# Designing a minibinder for a mycobacterial hemerythrin-like protein

The target is a hemerythrin-like domain-containing protein from Mycobacteriaceae.

Target sequence: MVETFVHSTDDVVEFLRGQHNQIKDMFDDVVHASGSPARERAFVELRQLLAVHETAEEMVVHPRARRDIDGGDIIVDARLLEEHEAKEQLAALEDMDIDSQEFMDALIVFKATVVDHAEREETPRSSTGSSATSPQMS

Starting binder sequence: NEYIRKFFDQLEYIYDAFLNTDNPRVKRTLAETYNLLFRLMLDYFEENGDDDDEDREEYEAFREEAEDMYEDIRDAVDGDGDDDDFFGR

Predicted starting complex, target first:
């Protein structure tokens, strides 16, 4: 089974791309959970997968991008800043009352950050813009 | 070696996450990601390992622990796991 795992950048990219879709679905699970216990479980599961996914990007995707892409260092440094920001947003969410409006508002902002980050990783040359980093979701 | 320690720290994190979730889909994703990173750690050391006794000893210790954790994950998913772990705790 090493072939599906070790073999190529394409296999890793496809694997991580599938996780992006799963993460998007898991945000919806948190939003639509029926009651606080279900929402807490969904949020824990989302947090766990995000942490695992982000680390896999840092260890597999980013070193290859630094090596293989013109201007790869600048691209990767930008992605790492996004990841740091996402970690801070997640930590703030973990301290909030999961039933509060504050949590829901922050969760929506966090989802936007994660989705935008995922989109940029799928298209490293896409630097069109500030739309993906919308300041303040007001 | 900085990368080997980083691999091991992540493998350990995935293992903890795997133990703490009852959701079968999440467990499966964590197991698959563990397998991915474990194999990449092995490949990385094979390509970039050096002959320094300190680094080699550290790697072998991490590798042995990572293999133990991998065995636990595999047993829970494939052979020893009851289907109940995946569907309805």
């Amino acid at each position: 089974m090493v072939e599906t795992f070790v073999h190529s950048t394409d296999d890793v990219v496809e694997f991580l791309r599938g996780q992006h879709n799963q993460i998007k679905d898991m945000f919806d699970d948190v939003v639509h959970a029926s009651g606080s216990p279900a929402r807490e479980r969904a949020f824990v599961e989302l947090r766990q997968l995000l942490a695992v996914h982000e680390t896999a990007e840092e260890m597999v995707v980013h070193p290859r991008a630094r090596r293989d892409i013109d201007g790869g260092d600048i691209i990767v440094d930008a992605r790492l800043l996004e990841e740091h920001e996402a970690k801070e947003q997640l930590a703030a969410l973990e301290d909030m009352d999961i039933d509060s409006q504050e949590f829901m508002d922050a969760l929506i902002v966090f989802k936007a950050t994660v989705v935008d980050h995922a989109e940029r990783e799928e298209t490293p040359r896409s630097s069109t813009g500030s739309s993906a980093t919308s300041p303040q979701m007001s | 070696n900085e990368y080997i320690r980083k691999f091991f720290d992540q493998l350990e994190y995935i293992y903890d996450a795997f133990l703490n979730t009852d959701n079968p889909r999440v467990k499966r994703t964590l197991a698959e990601t563990y397998n991915l990173l474990f194999r990449l750690m092995l490949d990385y050391f094979e390509e970039n390992g050096d002959d320094d006794d300190e680094d080699r000893e550290e790697y072998e210790a991490f590798r042995e622990e990572a293999e133990d954790m991998y065995e636990d994950i595999r047993d829970a998913v494939d052979g020893d796991g009851d289907d109940d772990d995946f569907f309805g705790r």

All structures and effects on binding described here are computed predictions, not measurements.

## Helix 2 and the loop before it

Trial 1. Binder Glu32, in helix 2, rests against target Phe15. Is mutating glutamate 32 to asparagine predicted to strengthen or weaken binding?

Result: Predicted to weaken it. No reliable bound arrangement emerges, so the new contacts are unknown. The shorter asparagine may be less able to reach the aromatic ring.

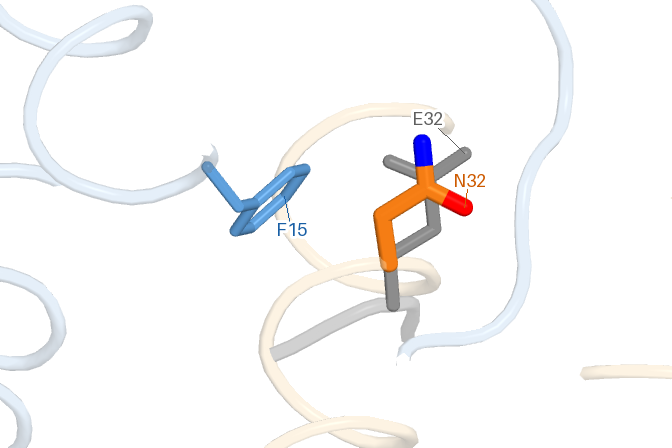
Glutamate 32 to asparagine beside target Phe15, with the old side chain gray, the new one orange and target residues blue. These views use one predicted model apiece and draw its polar contacts as dashes; the description keeps to bonds found in a majority of the models.

Trial 2. Three mutations come together: tyrosine 3 to phenylalanine, asparagine 23 to glutamine and glutamate 32 to leucine. Tyr3 grazes target Met59 and Pro63, Asn23 hydrogen-bonds from the loop to target Glu45, and Glu32 meets target Phe15. Is the set beneficial, detrimental or neutral?

Result: Detrimental to predicted binding. The binder cannot be placed with confidence. A longer amide at position 23 might misalign the hydrogen bond, but the three effects cannot be separated.

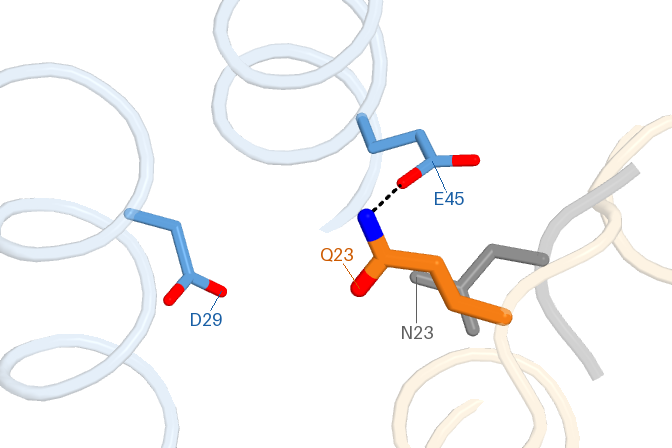
Asparagine 23 to glutamine, with target Asp29 and Glu45.

Trial 3. Binder Thr29 touches target Gln19, Gln22 and Leu49, and hydrogen-bonds to Gln22. Imagine changing only threonine 29 to leucine. How would predicted affinity compare?

Result: Predicted affinity is roughly unchanged, and the starting design stays. Leucine keeps touching Gln22 and Leu49 but gives up Gln19 and the hydrogen bond, while binder Arg39 leaves target Phe5. Added nonpolar surface may offset these losses.

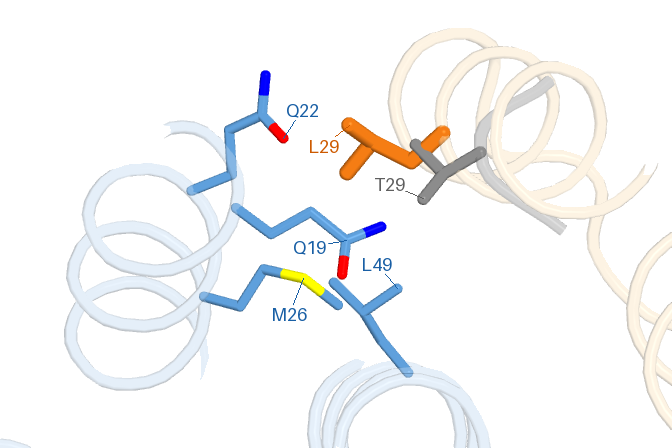
Threonine 29 to leucine, with target Gln19, Gln22, Met26 and Leu49.

## The far end of helix 2 and outlying positions

Trial 4. Binder Leu37 lies against target Ala56, while Asp43 in helix 2 and Asp72 in helix 3 have no lasting target contact. Does combining leucine 37 to alanine, aspartate 43 to glutamate and aspartate 72 to glutamate weaken or strengthen modelled binding?

Result: It weakens predicted binding, and the bound position becomes uncertain. Trimming leucine to a methyl group could leave a gap over Ala56, though that mutation is not tested alone.

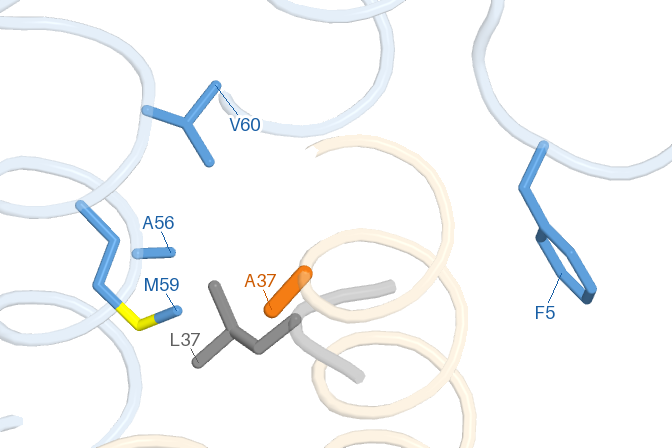
Leucine 37 to alanine, with target Phe5, Ala56, Met59 and Val60.

Trial 5. Binder Asp43 and Tyr44 in helix 2, and Asp85 in helix 4, make no sustained contact with the target. Which is predicted to bind more strongly, the starting design or a variant with aspartate 43 to glutamate, tyrosine 44 to aspartate and aspartate 85 to tyrosine?

Result: The variant is predicted to be stronger and becomes the best design so far, carrying all three mutations forward. None of the new residues holds a contact, and binder Arg39 loses target Phe5, so the contacts do not explain the gain.

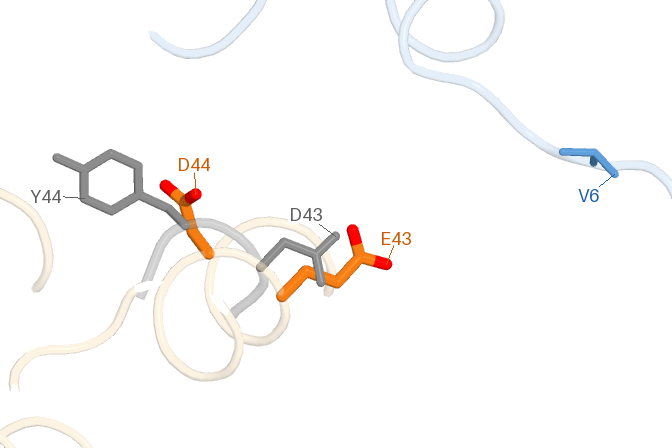
Aspartate 43 to glutamate and tyrosine 44 to aspartate, with target Val6.

## Around target Val52

Trial 6. Binder Leu30, in helix 2, sits against target Val52. Is leucine 30 to isoleucine predicted to strengthen or weaken binding?

Result: Predicted to strengthen it greatly, making this the best design so far. Ile30 still meets Val52, but the binder shifts. Its Leu11 now reaches target Met59, Ile14 reaches target Thr55, and the Asn20 backbone hydrogen-bonds to target Gln48. Binder Tyr13, Ala17 and Thr21 lose their links to target Val52, Gln48 and Glu45, respectively. Branching nearer the backbone may let both binder helices settle more favorably.

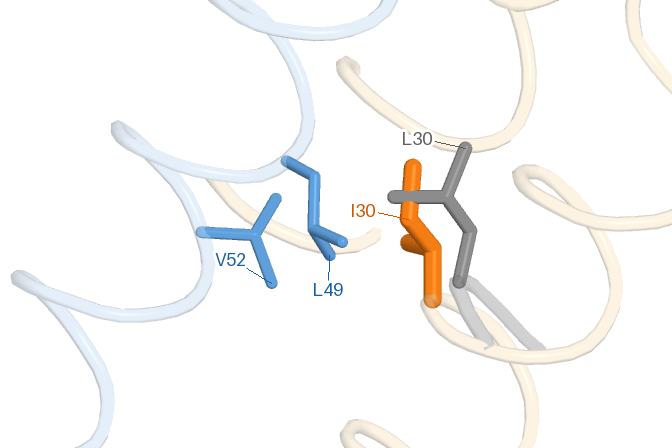
Leucine 30 to isoleucine, with target Leu49 and Val52.

Trial 7. Binder Ile14, in helix 1, touches target Val52 and Thr55. Arg25 brushes target Gln22, and the terminal Arg89 has no stable contact. Which label fits isoleucine 14 to aspartate, arginine 25 to asparagine and arginine 89 to asparagine together: beneficial, detrimental or neutral?

Result: Strongly detrimental in the prediction. Asp14 keeps only Val52, while the two asparagines interact as little as the arginines did. The binder moves, taking Leu11 and Leu37 off target Met59. A charge against nonpolar Val52 is a plausible cause, though it is not isolated.

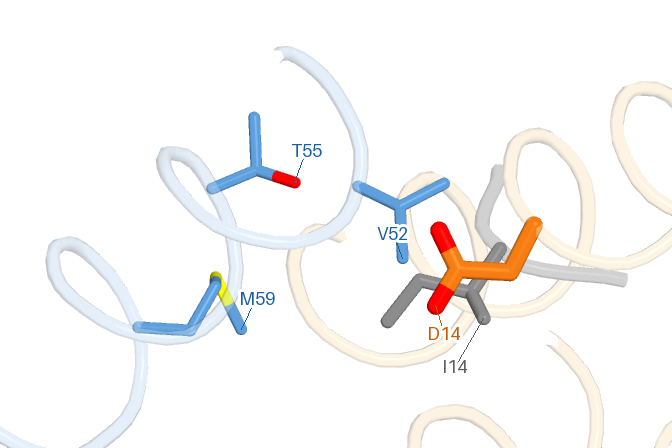
Isoleucine 14 to aspartate, with target Val52, Thr55 and Met59.

## Around target Phe15 and Ala56

Trial 8. Binder Leu36, in helix 2, leans on target Phe15. If the best design so far differed only by leucine 36 to phenylalanine, how would its computed affinity compare?

Result: Much lower affinity is predicted. The ring touches target Asp11, Val12 and Phe15, but the binder is displaced and its Glu32 loses Phe15. Despite the extra contacts, the side chain is probably too bulky here.

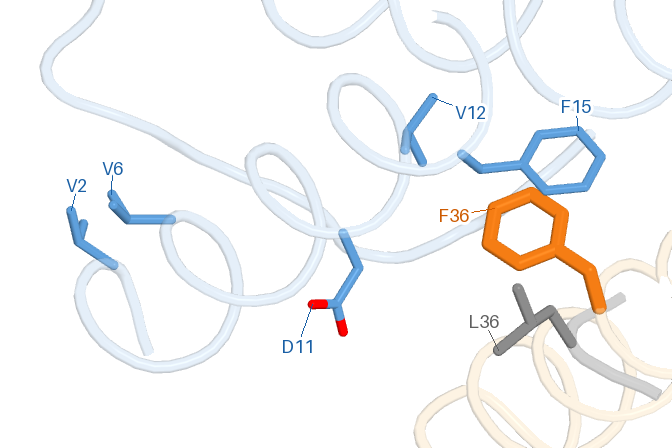
Leucine 36 to phenylalanine, with target Val2, Val6, Asp11, Val12 and Phe15.

Trial 9. Binder Glu32 touches target Phe15, Leu37 touches target Ala56 and Met59, and Arg89 holds no contact. Do glutamate 32 to phenylalanine, leucine 37 to tyrosine and arginine 89 to asparagine jointly weaken or strengthen modelled binding?

Result: They sharply weaken predicted binding. Phe32 stays on Phe15, and Asn89 remains free. Tyr37 spreads over target Thr55, Ala56, Met59 and Val60, hydrogen-bonding to the backbone of the first two. The binder shifts and picks up other contacts, but its Leu11 loses Met59 and Ile14 loses Thr55. The rings may wedge helix 1 out of place, though no one mutation can be blamed.

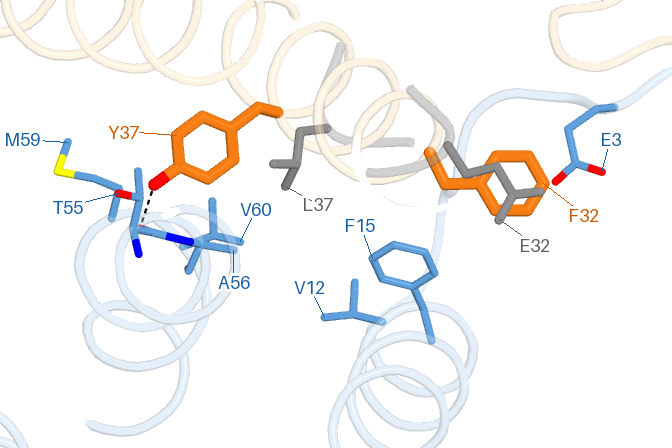
Leucine 37 to tyrosine and glutamate 32 to phenylalanine, with target residues including Phe15, Thr55, Ala56, Met59 and Val60.

Trial 10. Binder Tyr13 rests on target Ala51, Thr21 hydrogen-bonds to target Gln48, and Leu36 meets target Phe15. Which is expected to bind more strongly, the best design so far or a variant with tyrosine 13 to asparagine, threonine 21 to serine and leucine 36 to phenylalanine?

Result: The best design so far, by a wide predicted margin. Asn13 loses its contact, Ser21 only skims Gln48, and Phe36 again touches target Asp11, Val12 and Phe15. Binder Arg25 gains a salt bridge to target Asp29, but Leu11 and Glu32 lose target Met59 and Phe15, respectively. Phe36 was costly alone and could account for much of the drop.

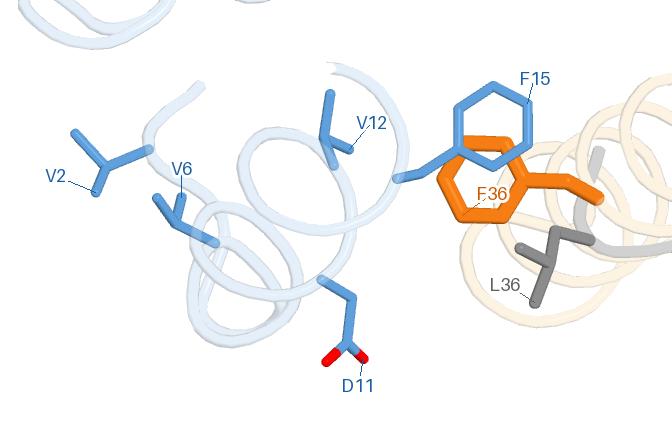
Leucine 36 to phenylalanine in this combination, with target Val2, Val6, Asp11, Val12 and Phe15.

## Along the binder's two contact helices

Trial 11. Binder Val26, early in helix 2, contacts target Met26. Is valine 26 to methionine predicted to strengthen or weaken binding?

Result: Predicted to weaken it. The methionine reaches target Glu45 and Leu49 as well as target Met26, while binder Thr29 loses Leu49. The longer chain may simply displace its neighbor, and its flexibility makes it costlier to hold still.

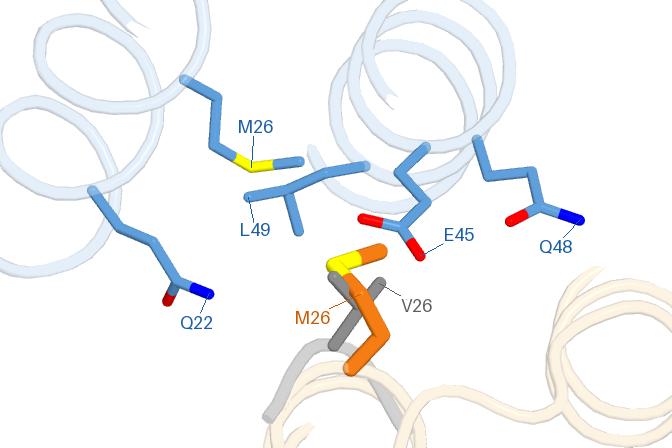
Valine 26 to methionine, with target Gln22, Met26, Glu45, Gln48 and Leu49.

Trial 12. Binder Thr33, midway along helix 2, touches target Phe15 and Val52 and hydrogen-bonds to target Gln19. Is threonine 33 to histidine beneficial, detrimental or neutral?

Result: Predicted to be highly detrimental. Histidine keeps those interactions, adds target His53 and hydrogen-bonds to the Val52 backbone. However, the binder repositions: its Leu11 leaves target Met59 as Lys6 arrives there, and Gln10 hydrogen-bonds to target Thr55. This central site likely lacks room for a ring.

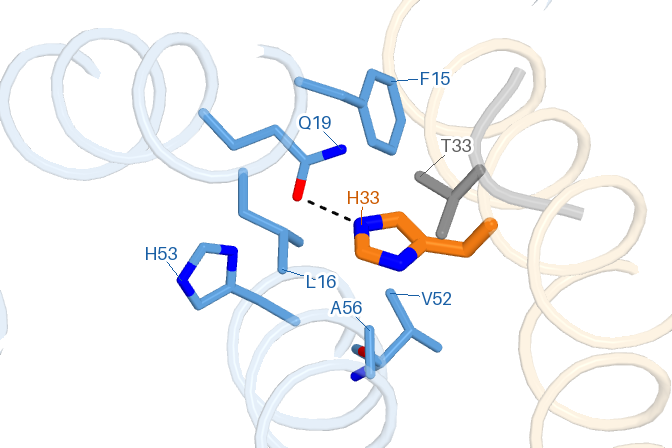
Threonine 33 to histidine, with target Phe15, Leu16, Gln19, Val52, His53 and Ala56.

Trial 13. Binder Ile14 lies across target Val52 and Thr55. Suppose isoleucine 14 to phenylalanine were the only mutation. How would the expected affinity compare?

Result: Predicted affinity falls steeply. Phe14 keeps both partners, but the binder slides. Its Leu36 gains target Val60, while Leu11, Thr29 and Leu37 lose target Met59, Gln22 and Ala56, respectively. The site seems to need isoleucine's compact shape as well as its nonpolar character.

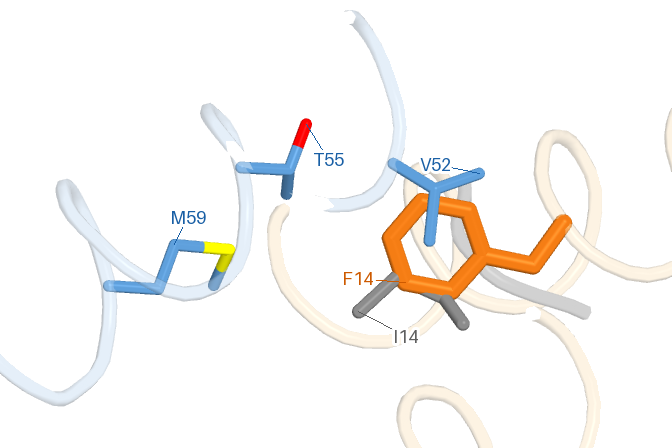
Isoleucine 14 to phenylalanine, with target Val52, Thr55 and Met59.

Trial 14. Binder Leu11, Val26 and Leu36 contact target Met59, Met26 and Phe15, respectively. Does combining leucine 11 to valine, valine 26 to phenylalanine and leucine 36 to glutamate weaken or strengthen computed binding?

Result: It greatly weakens predicted binding, leaving no trustworthy complex to inspect. Shorter reach at position 11, bulk at 26 and charge at 36 could each contribute.

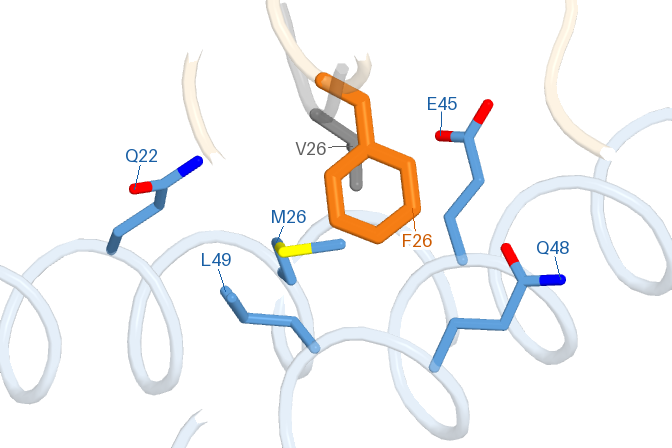
Valine 26 to phenylalanine, with target Gln22, Met26, Glu45, Gln48 and Leu49.

Trial 15. Binder Leu36 lies against target Phe15. Which is predicted to bind more strongly, the best design so far or its leucine 36 to asparagine variant?

Result: The variant is predicted to be stronger and becomes the best design so far. Asn36 makes only glancing contact with Phe15, and binder Glu43, introduced in trial 5, now hydrogen-bonds to target Ser8. A smaller, uncharged residue may let this end of helix 2 settle closer, which fits the poor showing of phenylalanine here.

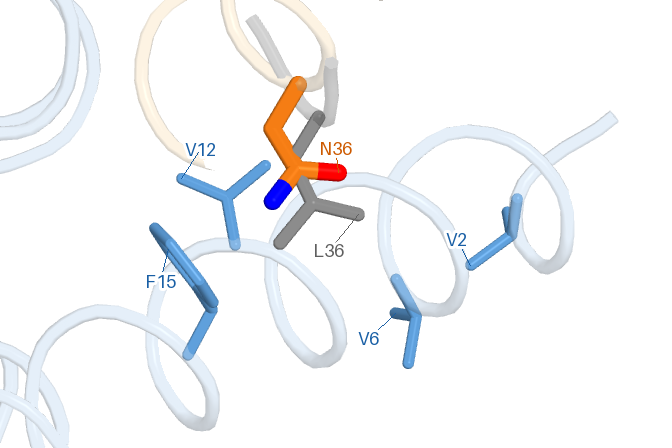
Leucine 36 to asparagine, with target Val2, Val6, Val12 and Phe15.

Trial 16. Binder Ile14 still touches target Val52 and Thr55. Is isoleucine 14 to methionine predicted to strengthen or weaken binding?

Result: Predicted to weaken it substantially. Met14 keeps both contacts and adds target Ala56, so lost contacts do not explain the drop. As with phenylalanine, shape may matter: a flexible, unbranched chain may fit less snugly than isoleucine.

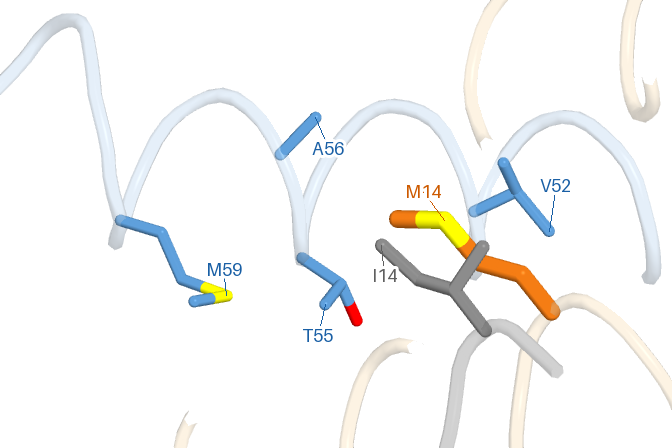
Isoleucine 14 to methionine, with target Val52, Thr55, Ala56 and Met59.

Trial 17. Binder Leu40, late in helix 2, touches target Ser8 and Val60. Is leucine 40 to isoleucine beneficial, detrimental or neutral?

Result: Neutral for predicted binding, so Leu40 stays. Isoleucine contacts target Val12 instead, and binder Glu43 loses its hydrogen bond to Ser8. One nonpolar contact may stand in for another, and that hydrogen bond appears dispensable.

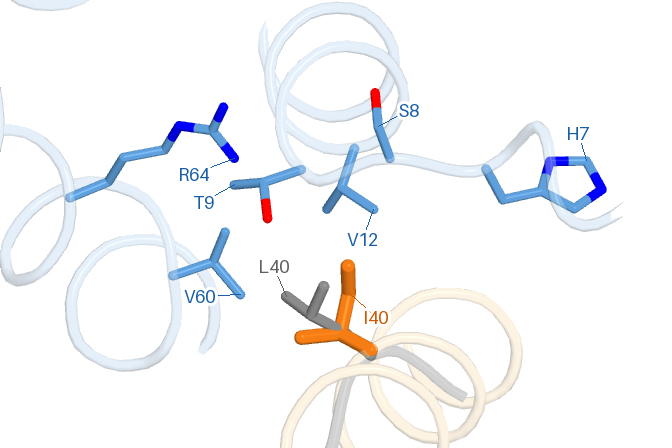
Leucine 40 to isoleucine, with target residues including Ser8, Val12 and Val60.

## What this target wants from a binder

The best design overall comes from trial 15 and is predicted to bind far better than the start, with a confidently modelled interface. It carries leucine 30 to isoleucine, leucine 36 to asparagine, aspartate 43 to glutamate, tyrosine 44 to aspartate and aspartate 85 to tyrosine.

Final binder sequence: NEYIRKFFDQLEYIYDAFLNTDNPRVKRTIAETYNNLFRLMLEDFEENGDDDDEDREEYEAFREEAEDMYEDIRDAVDGDGDDDYFFGR

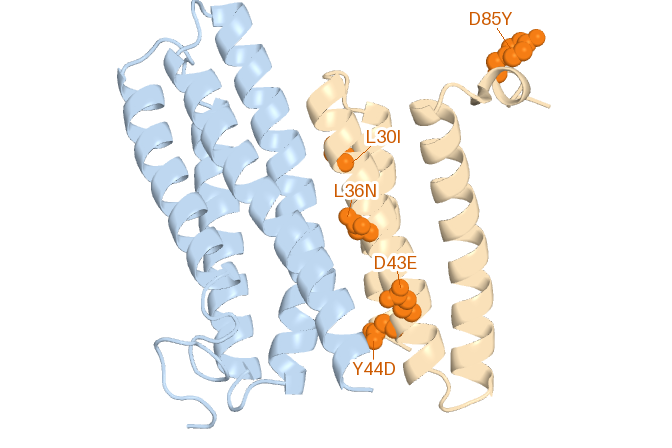
The final complex, with the target pale blue, the binder pale orange and side chains that differ from the start as orange spheres.

The predictions favor closely fitting nonpolar side chains along the target's Val52 to Val60 stretch. Isoleucine is preferred at binder positions 14 and 30, both against target Val52. Binder Phe7, Leu11 and Leu37 gather on target Met59, and the Leu11 contact disappears in many of the poorest variants.

Elsewhere, the predictions favor modest size: valine at binder position 26 against target Met26, threonine at 33 hydrogen-bonding to target Gln19, and asparagine at 36 near target Phe15. Glu32, also on Phe15, is worth keeping. The binder's Asn20 backbone and Asn23 side chain supply hydrogen bonds to target Gln48 and Glu45. Position 29 accepts threonine or leucine, and position 40 leucine or isoleucine.

The predictions disfavor rings at binder positions 14, 33 and 36, methionine at 14 or 26, and asparagine at 32. Larger side chains repeatedly touch more of this target yet lower predicted binding, so a residue that lets both helices sit well is favored over one that merely adds contacts.